The starting design is a 72-residue minibinder with three helices and a short C-terminal strand, set against the bacterial protein UmuD. The structures described here and every change in binding come from computer prediction, with nothing measured.

Target sequence: MKKQLNTQKIELIQHESSEQRYPYIGNVQAGFPSPAEDFFHDYISLDELLVDHKETTFFARVSGSSMGNDFSDGDLLIIDKSLEWEENKIALCFIDGEFTLKRIKLKDGKCYLVPSNKDFPLIEVNYEQGVTIWGVVKYSIRKH

Starting design: QREEYLERIIRIMRPAFEKFLKRRGLDEDDEEAQKLFEDFIEAIKNAKDPADIDRLFLQFFLDKNGIIIVNV

In silico complex, binder last:
């Protein structure tokens, strides 16, 4: 069974696009209600809230549960390729032709990935060996 | 550099493309599969910026909703 390449345009967020704004309930305070807080800033744009750099931001969905990570099956991830590779951040990695999640470990001036099985050695980021970081996970969103 | 990024994408895409074909029951000698890979290479070489290259690459890894699936 053969299948044509299914080219879909992925368009995360566009600058100055017609963006939906949603009601936002701010601080809930005991005592007098404040009409002024309801007056101006009761709305948010999700792209303004969640996306800093639209051209380097990508969405991914978790399948399965990761050991040592607090991800659940079905979590929606927001990844930004422009973020610095920092100790203990979660990276979306591309290894052996597949995307996966790994924790970043910085050691001796080199960048490593922590394997799911702690008995295995750290995996060095090495583009010639096909061990690459696509971007850093910025947010995870869980459906309940 | 654009040229360096292109070389990196092509390098990682070749083994990924082999797995893509395997999942679809195709082999690498299939004429349609070879044209698919050649079309991909031509498209990324003609892309105007890195974001377009990223989008072209990602189309091979999207689910039905256009979202990357990550197995953990």
């Amino acid at each position: 069974m053969k299948k044509q390449l299914n080219t879909q345009k992925i368009e995360l967020i566009q600058h100055e696009s017609s963006e939906q704004r949603y009601p936002y309930i701010g601080n809930v305070q005991a005592g007098f209600p404040s009409p002024a807080e309801d007056f101006f800033h009761d709305y948010i744009s999700l792209d303004e809230l969640l996306v800093d750099h639209k051209e380097t931001t990508f969405f991914a969905r978790v399948s399965g549960s990761s050991m040592g990570n607090d991800f659940s099956d079905g979590d929606l991830l927001i990844i930004d390729k422009s973020l610095e590779w920092e100790e203990n951040k979660i990276a979306l990695c591309f290894i052996d032709g597949e995307f996966t999640l790994k924790r970043i470990k910085l050691k001796d001036g080199k960048c490593y990935l922590v394997p799911s099985n702690k008995d295995f050695p750290l995996i060095e980021v090495n583009y010639e060996q096909g061990v690459t970081i696509w971007g850093v996970v910025k947010y995870s969103i869980r459906k309940h | 550099q654009r040229e360096e990024y292109l070389e990196r994408i092509i390098r990682i895409m070749r083994p990924a493309f082999e797995k893509f074909l395997k999942r679809r029951g195709l082999d690498e000698d299939d004429e349609e599969a070879q044209k698919l890979f050649e079309d991909f290479i031509e498209a990324i070489k003609n892309a105007k910026d890195p974001a377009d290259i990223d989008r072209l690459f990602l189309q091979f890894f999207l689910d039905k909703n256009g979202i990357i699936i990550v197995n953990v």

The binder's first and third helices cover a hydrophobic patch formed by target F58, F94, F99 and W134, with binder D54 making a salt bridge to target K81 at its edge. The binder's tail lies along the target strand from F59 to S63, held by backbone hydrogen bonds from binder I68, V70 and V72. Each step applies one or two swaps to the parent, the best design so far, and is judged against it.

## Step 1: positions 54 and 58

Two swaps fall in the binder's third helix, D to R at position 54 and L to M at position 58. Both old residues touch target F58 and W134; the aspartate also pairs with target K81, and the leucine reaches target F99.

The variant is predicted to bind much more weakly, and its placement becomes uncertain. Arginine may be repelled by the lysine, and flexible methionine may fit the aromatic patch less well, but their effects cannot be separated.

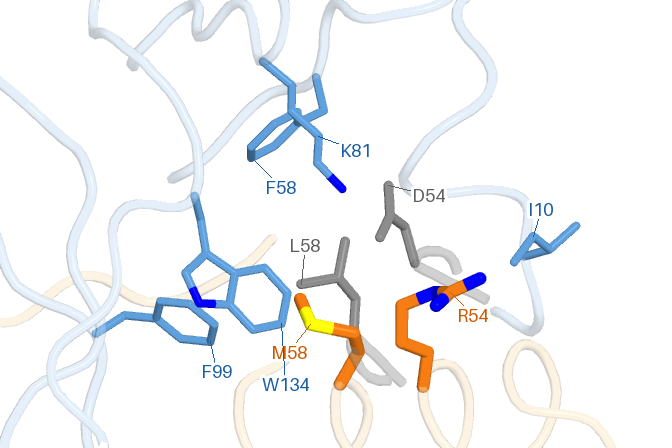
Binder D to R at position 54 and L to M at position 58 near target F58, K81, F99 and W134, with old side chains gray, new ones orange and target residues blue. Dashes in these pictures mark polar contacts in a single prediction; the text follows the consensus of the predictions, so the two can differ.

## Step 2: positions 12 and 61

The swaps are I to L at position 12 and F to H at position 61. Binder I12 rests on target F94, and binder F61 on both F94 and F99.

Predicted binding is reduced, with no reliable pose. A polar histidine plausibly suits two phenylalanines poorly, though the reshaped side chain at 12 could contribute.

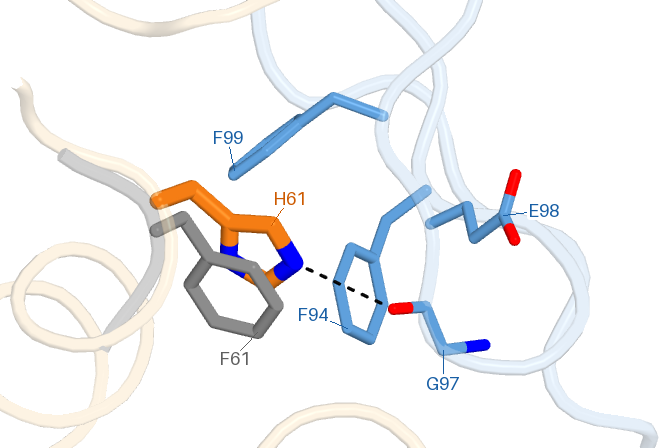
F to H at binder position 61, with target F94, G97, E98 and F99.

## Step 3: position 70

In the binder's strand, the swap is V to A at position 70. The valine nestles against target L92, F99, T100 and L101, while its backbone bonds to target R61 and S63.

This is predicted to be damaging, and the complex is poorly defined. Alanine can make the same backbone bonds, so the likely cost is an underfilled hydrophobic pocket.

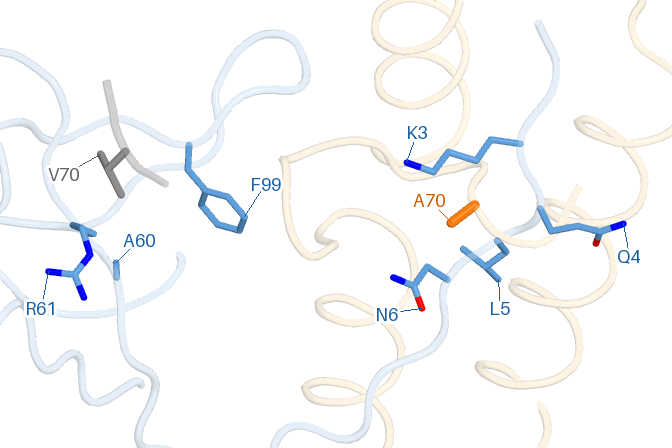
V to A at binder position 70, overlaid on the parent's pose near target A60, R61 and F99.

## Step 4: positions 36 and 68

This step combines L to A at position 36 with I to V at position 68. Binder L36, in the second helix, touches target L5. Binder I68 contacts target F59, A60 and F99 and shares backbone bonds with F59 and R61.

The result is expected to be a weaker binder and has no dependable placement. Both swaps trim hydrophobic surface, so either could be responsible.

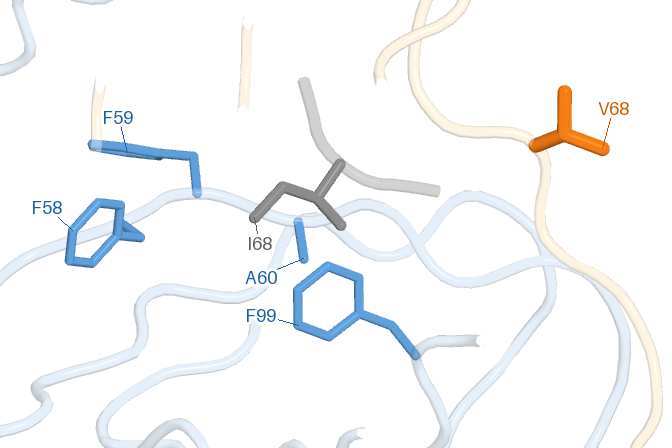
I to V at binder position 68, superimposed on the parent's pose beside target F58, F59, A60 and F99.

## Step 5: position 16

The swap is A to W at position 16, where the binder's first helix meets target F94 and G97.

The variant is predicted to bind more weakly. Tryptophan still touches target G97 but loses F94, suggesting that the gap is too narrow for a large ring.

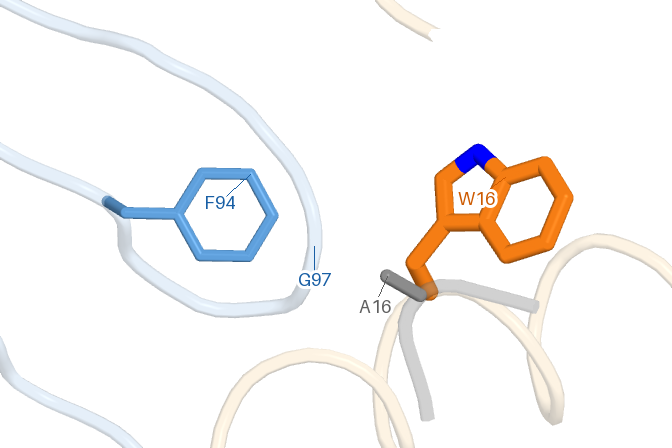
A to W at binder position 16, next to target F94 and G97.

## Step 6: position 62

Just past the binder's third helix comes L to R at position 62. The leucine has no consistent contact with the target.

Predicted binding is reduced, and the pose becomes doubtful. The contacts do not explain why.

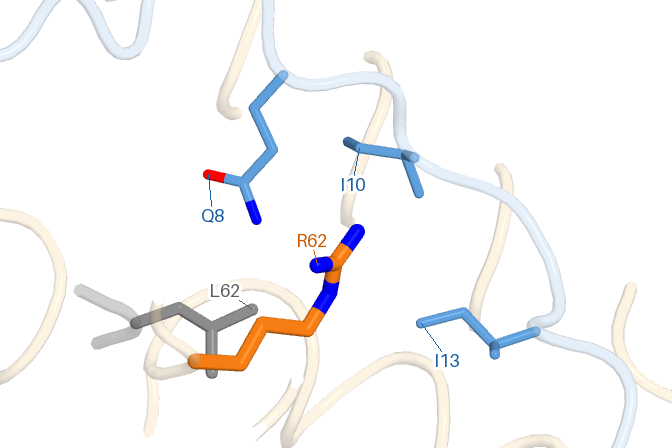
L to R at binder position 62, with target Q8, I10 and I13.

## Step 7: position 72

At the binder's C-terminus, the swap is V to Q at position 72. The valine sits among target V62, G64, S65, S66 and L101, with a backbone bond to S63.

The change is predicted to be damaging and leaves the binder without a clear position. A longer, polar side chain probably fits this partly hydrophobic niche less well.

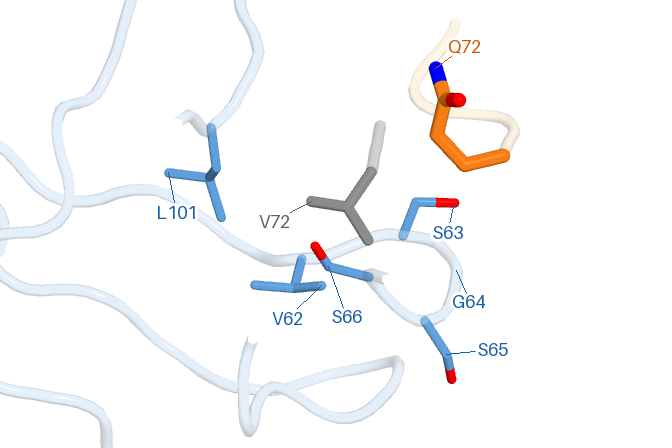
V to Q at binder position 72, overlaid on the parent's pose with target V62 through S66 and L101.

## Step 8: position 63

The loop leading to the binder's strand takes D to N at position 63. The aspartate only grazes target R61.

A weaker binder is expected, with no trustworthy pose. Losing a negative charge near the arginine might matter, but so faint a contact is thin evidence.

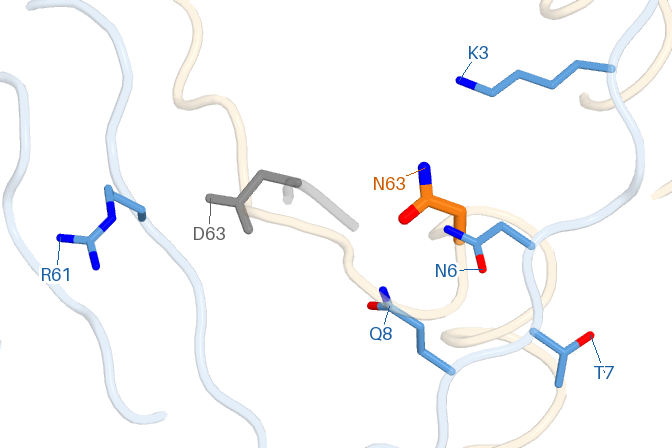
D to N at binder position 63, superimposed on the parent's pose near target N6, Q8 and R61.

## Step 9: positions 58 and 60

Here L to M at position 58 accompanies F to H at position 60. Binder L58 lies against target F58, F99 and W134, and binder F60 against target L5.

Predicted binding is sharply reduced, and the placement is unresolved. Methionine at 58 also features in the large predicted loss of step 1, which makes it a suspect, but it is never tested alone.

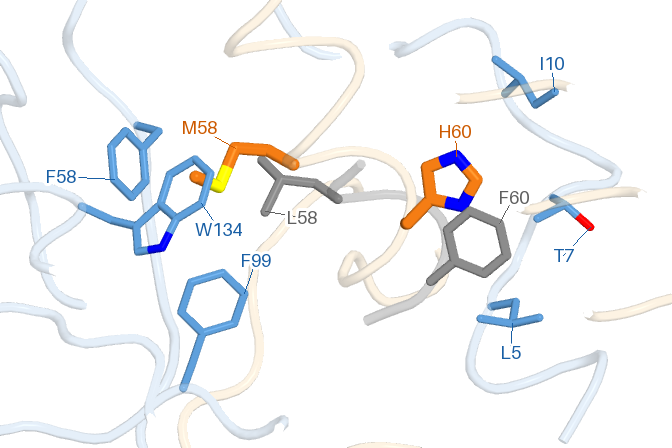
Binder L to M at position 58 and F to H at position 60, with target L5, F58, F99 and W134.

## Step 10: position 61

The swap is F to Y at position 61, adding a hydroxyl to the binder ring that contacts target F94 and F99.

It is predicted to be highly damaging, and no convincing pose emerges. Together with the histidine in step 2, this suggests a site that accommodates polar ring atoms poorly.

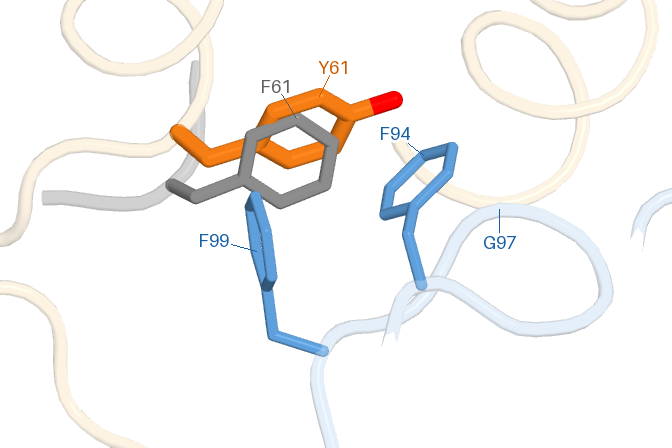
F to Y at binder position 61, beside target F94, G97 and F99.

## Step 11: position 16

This swap, A to G at position 16, removes the binder methyl group that touches target F94 and G97.

The variant is predicted to bind much more tightly and becomes the parent. Glycine only brushes those two residues, while neighbouring binder P15 gains contact with target G97 and binder V72 loses contact with target S66. Although glycine usually destabilizes a helix, here it may let the helix settle closer, consistent with the tryptophan result in step 5.

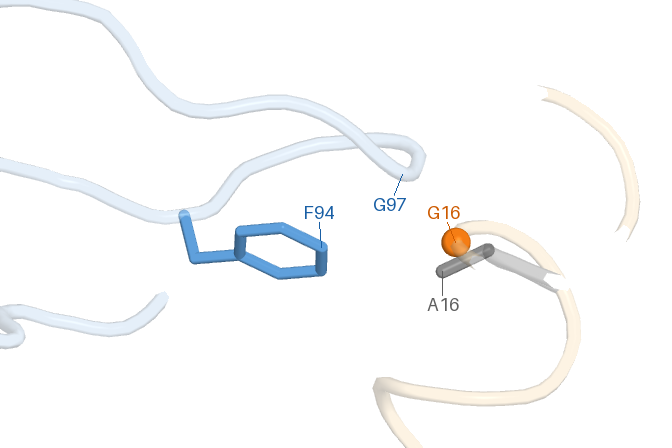
A to G at binder position 16, with target F94 and G97.

## Step 12: positions 36 and 57

The swaps are L to A at position 36 and F to Y at position 57. In the starting pose, binder L36 touches target L5, and binder F57 meets target F94, F99 and W134.

This is expected to be a far weaker binder, and its pose is uncertain. Burying a hydroxyl among aromatic rings could be costly, but the alanine, also present in step 4, may share the blame.

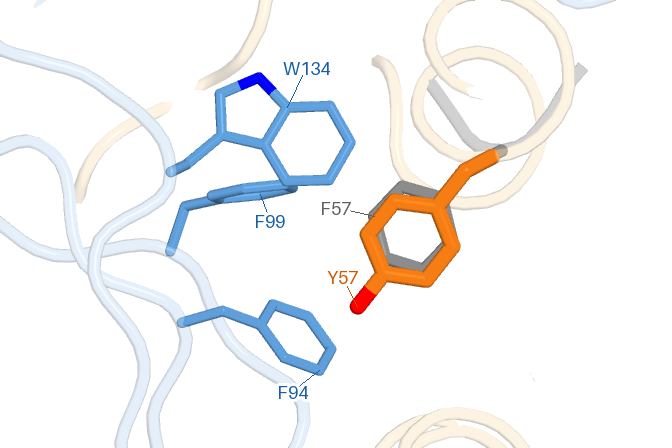
F to Y at binder position 57, among target F94, F99 and W134.

## Step 13: positions 36 and 70

Two binder side chains grow, with L to W at position 36 and V to Y at position 70. The leucine's partner is target L5, and the valine occupies the pocket of target L92, F99, T100 and L101.

Predicted binding is greatly reduced, with no settled placement. Tyrosine may overfill the pocket that alanine seems to underfill, although the tryptophan's part is unknown.

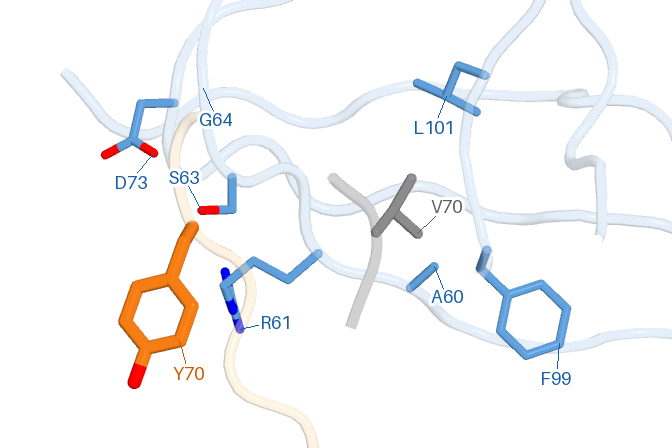
V to Y at binder position 70, overlaid on the parent's pose near target A60, R61, S63, F99 and L101.

## Step 14: positions 12 and 71

This step pairs I to N at position 12 with N to H at position 71. Binder I12 rests on target F94. In the current parent, binder N71 hydrogen-bonds to target E98 and uses its backbone to bond to F99 and T100.

The pair is predicted to be advantageous, and both swaps pass into the new parent. Histidine keeps the backbone bonds but drops the one to target E98, while binder N12 lightly touches target F94, Y127, G130 and T132. Binder R8 and R23 gain salt bridges to target E128 and E98, respectively. Binder Y5 loses its bond to target K81, and binder R11 and P15 lose packing contacts. A shift of the first helix toward the glutamates may explain the gain, which cannot be assigned to either swap.

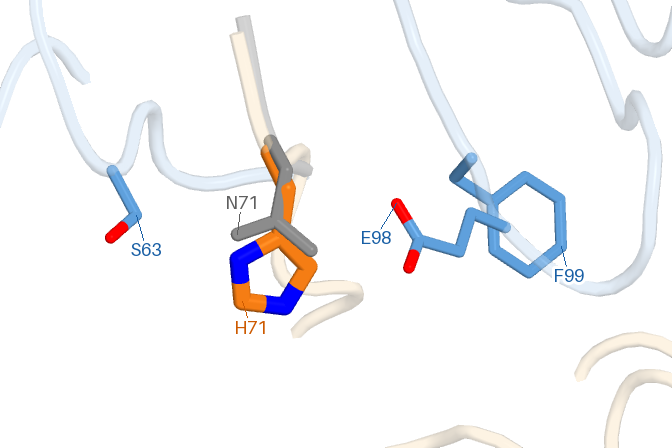
N to H at binder position 71, with target S63, E98 and F99.

## Step 15: position 71

The swap is H to Y at position 71, where the binder holds target F99 and T100 through its backbone.

Predicted binding is essentially unchanged, so the parent keeps its histidine. Tyrosine preserves both bonds and adds contact with target S63. The backbone probably matters more here than the choice of ring.

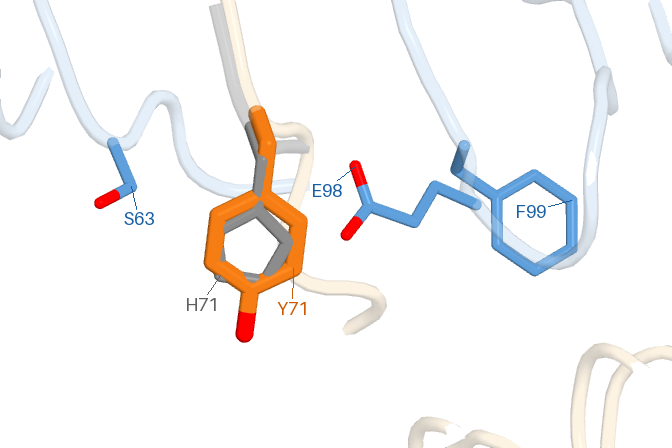
H to Y at binder position 71, near target S63, E98 and F99.

## Step 16: positions 55 and 71

R to A at position 55 joins H to Y at position 71. Binder R55, in the third helix, lies on target L12, hydrogen-bonds to target H15 and the I13 backbone, and forms a salt bridge with target E55. Binder H71 makes its backbone bonds to target F99 and T100.

The variant is predicted to bind more weakly. Tyrosine keeps those bonds and touches target S63 and E98, whereas alanine retains only a glancing contact with target L12. Since the tyrosine alone is predicted to be tolerated, losing the arginine's network is the likely cause.

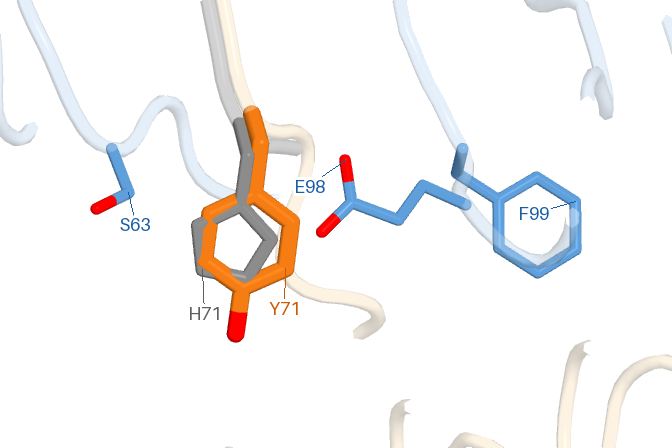
H to Y at binder position 71, shown with target S63, E98 and F99.

## Step 17: position 68

The swap is I to F at position 68. In the parent, this isoleucine fits against target F58, A60 and F99, and its backbone pairs with target F59 and R61.

Predicted binding is strongly reduced. Phenylalanine makes no lasting contact with the target, which suggests that the ring is too bulky and dislodges this part of the strand. Elsewhere, binder R8 loses its salt bridge to target E128, and binder K19 trades a hydrogen bond with target D96 for simple contact.

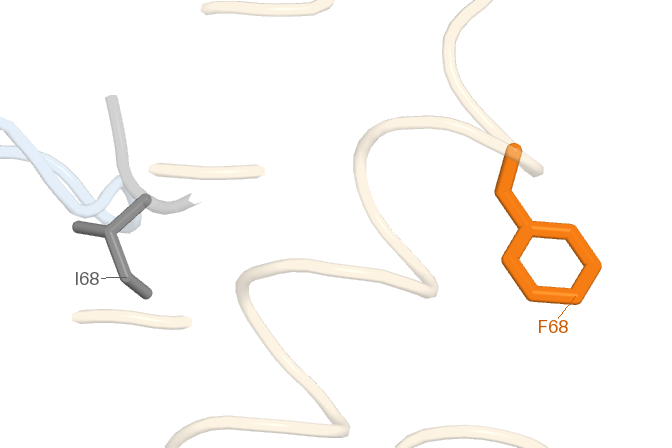
I to F at binder position 68, with the parent laid onto the variant's pose and no target residue near enough to draw.

## The resulting design and what UmuD wants

The best design comes from step 14 and carries A to G at position 16, I to N at position 12 and N to H at position 71. It is predicted to bind much more tightly than the start, with a confidently modelled interface.

Final design: QREEYLERIIRNMRPGFEKFLKRRGLDEDDEEAQKLFEDFIEAIKNAKDPADIDRLFLQFFLDKNGIIIVHV

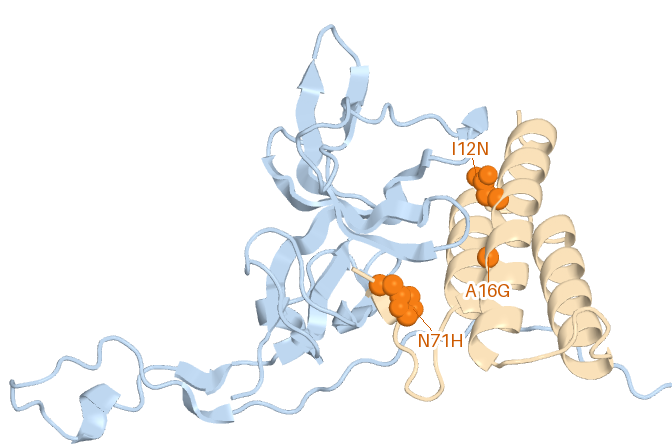
The whole final complex, with the target pale blue, the binder pale orange and side chains that differ from the start as orange spheres.

The predictions favor a binder strand paired with target F59, R61 and S63, with compact, branched hydrophobic side chains: isoleucine at binder position 68 and valine at 70 and 72. Position 71 works mainly through its backbone and takes histidine or tyrosine. Over target F58, F94, F99 and W134, they favor keeping binder F57, L58 and F61, with the clearest evidence for F61. Position 16, facing target F94 and G97, does best with glycine.

Around this core, the favored design has complementary charges: binder R8 and R11 to target E128, binder K19 and R23 to target E98, binder D54 to target K81, and binder R55 to target E55. Most of these pairs are not tested individually.

The predictions argue against bulk at binder positions 16 and 68, shrinking 70, polar replacements at 61 and 72, and removing the arginine at 55. They also favor leaving binder L62 and D63 in place, even though both have little contact with the target.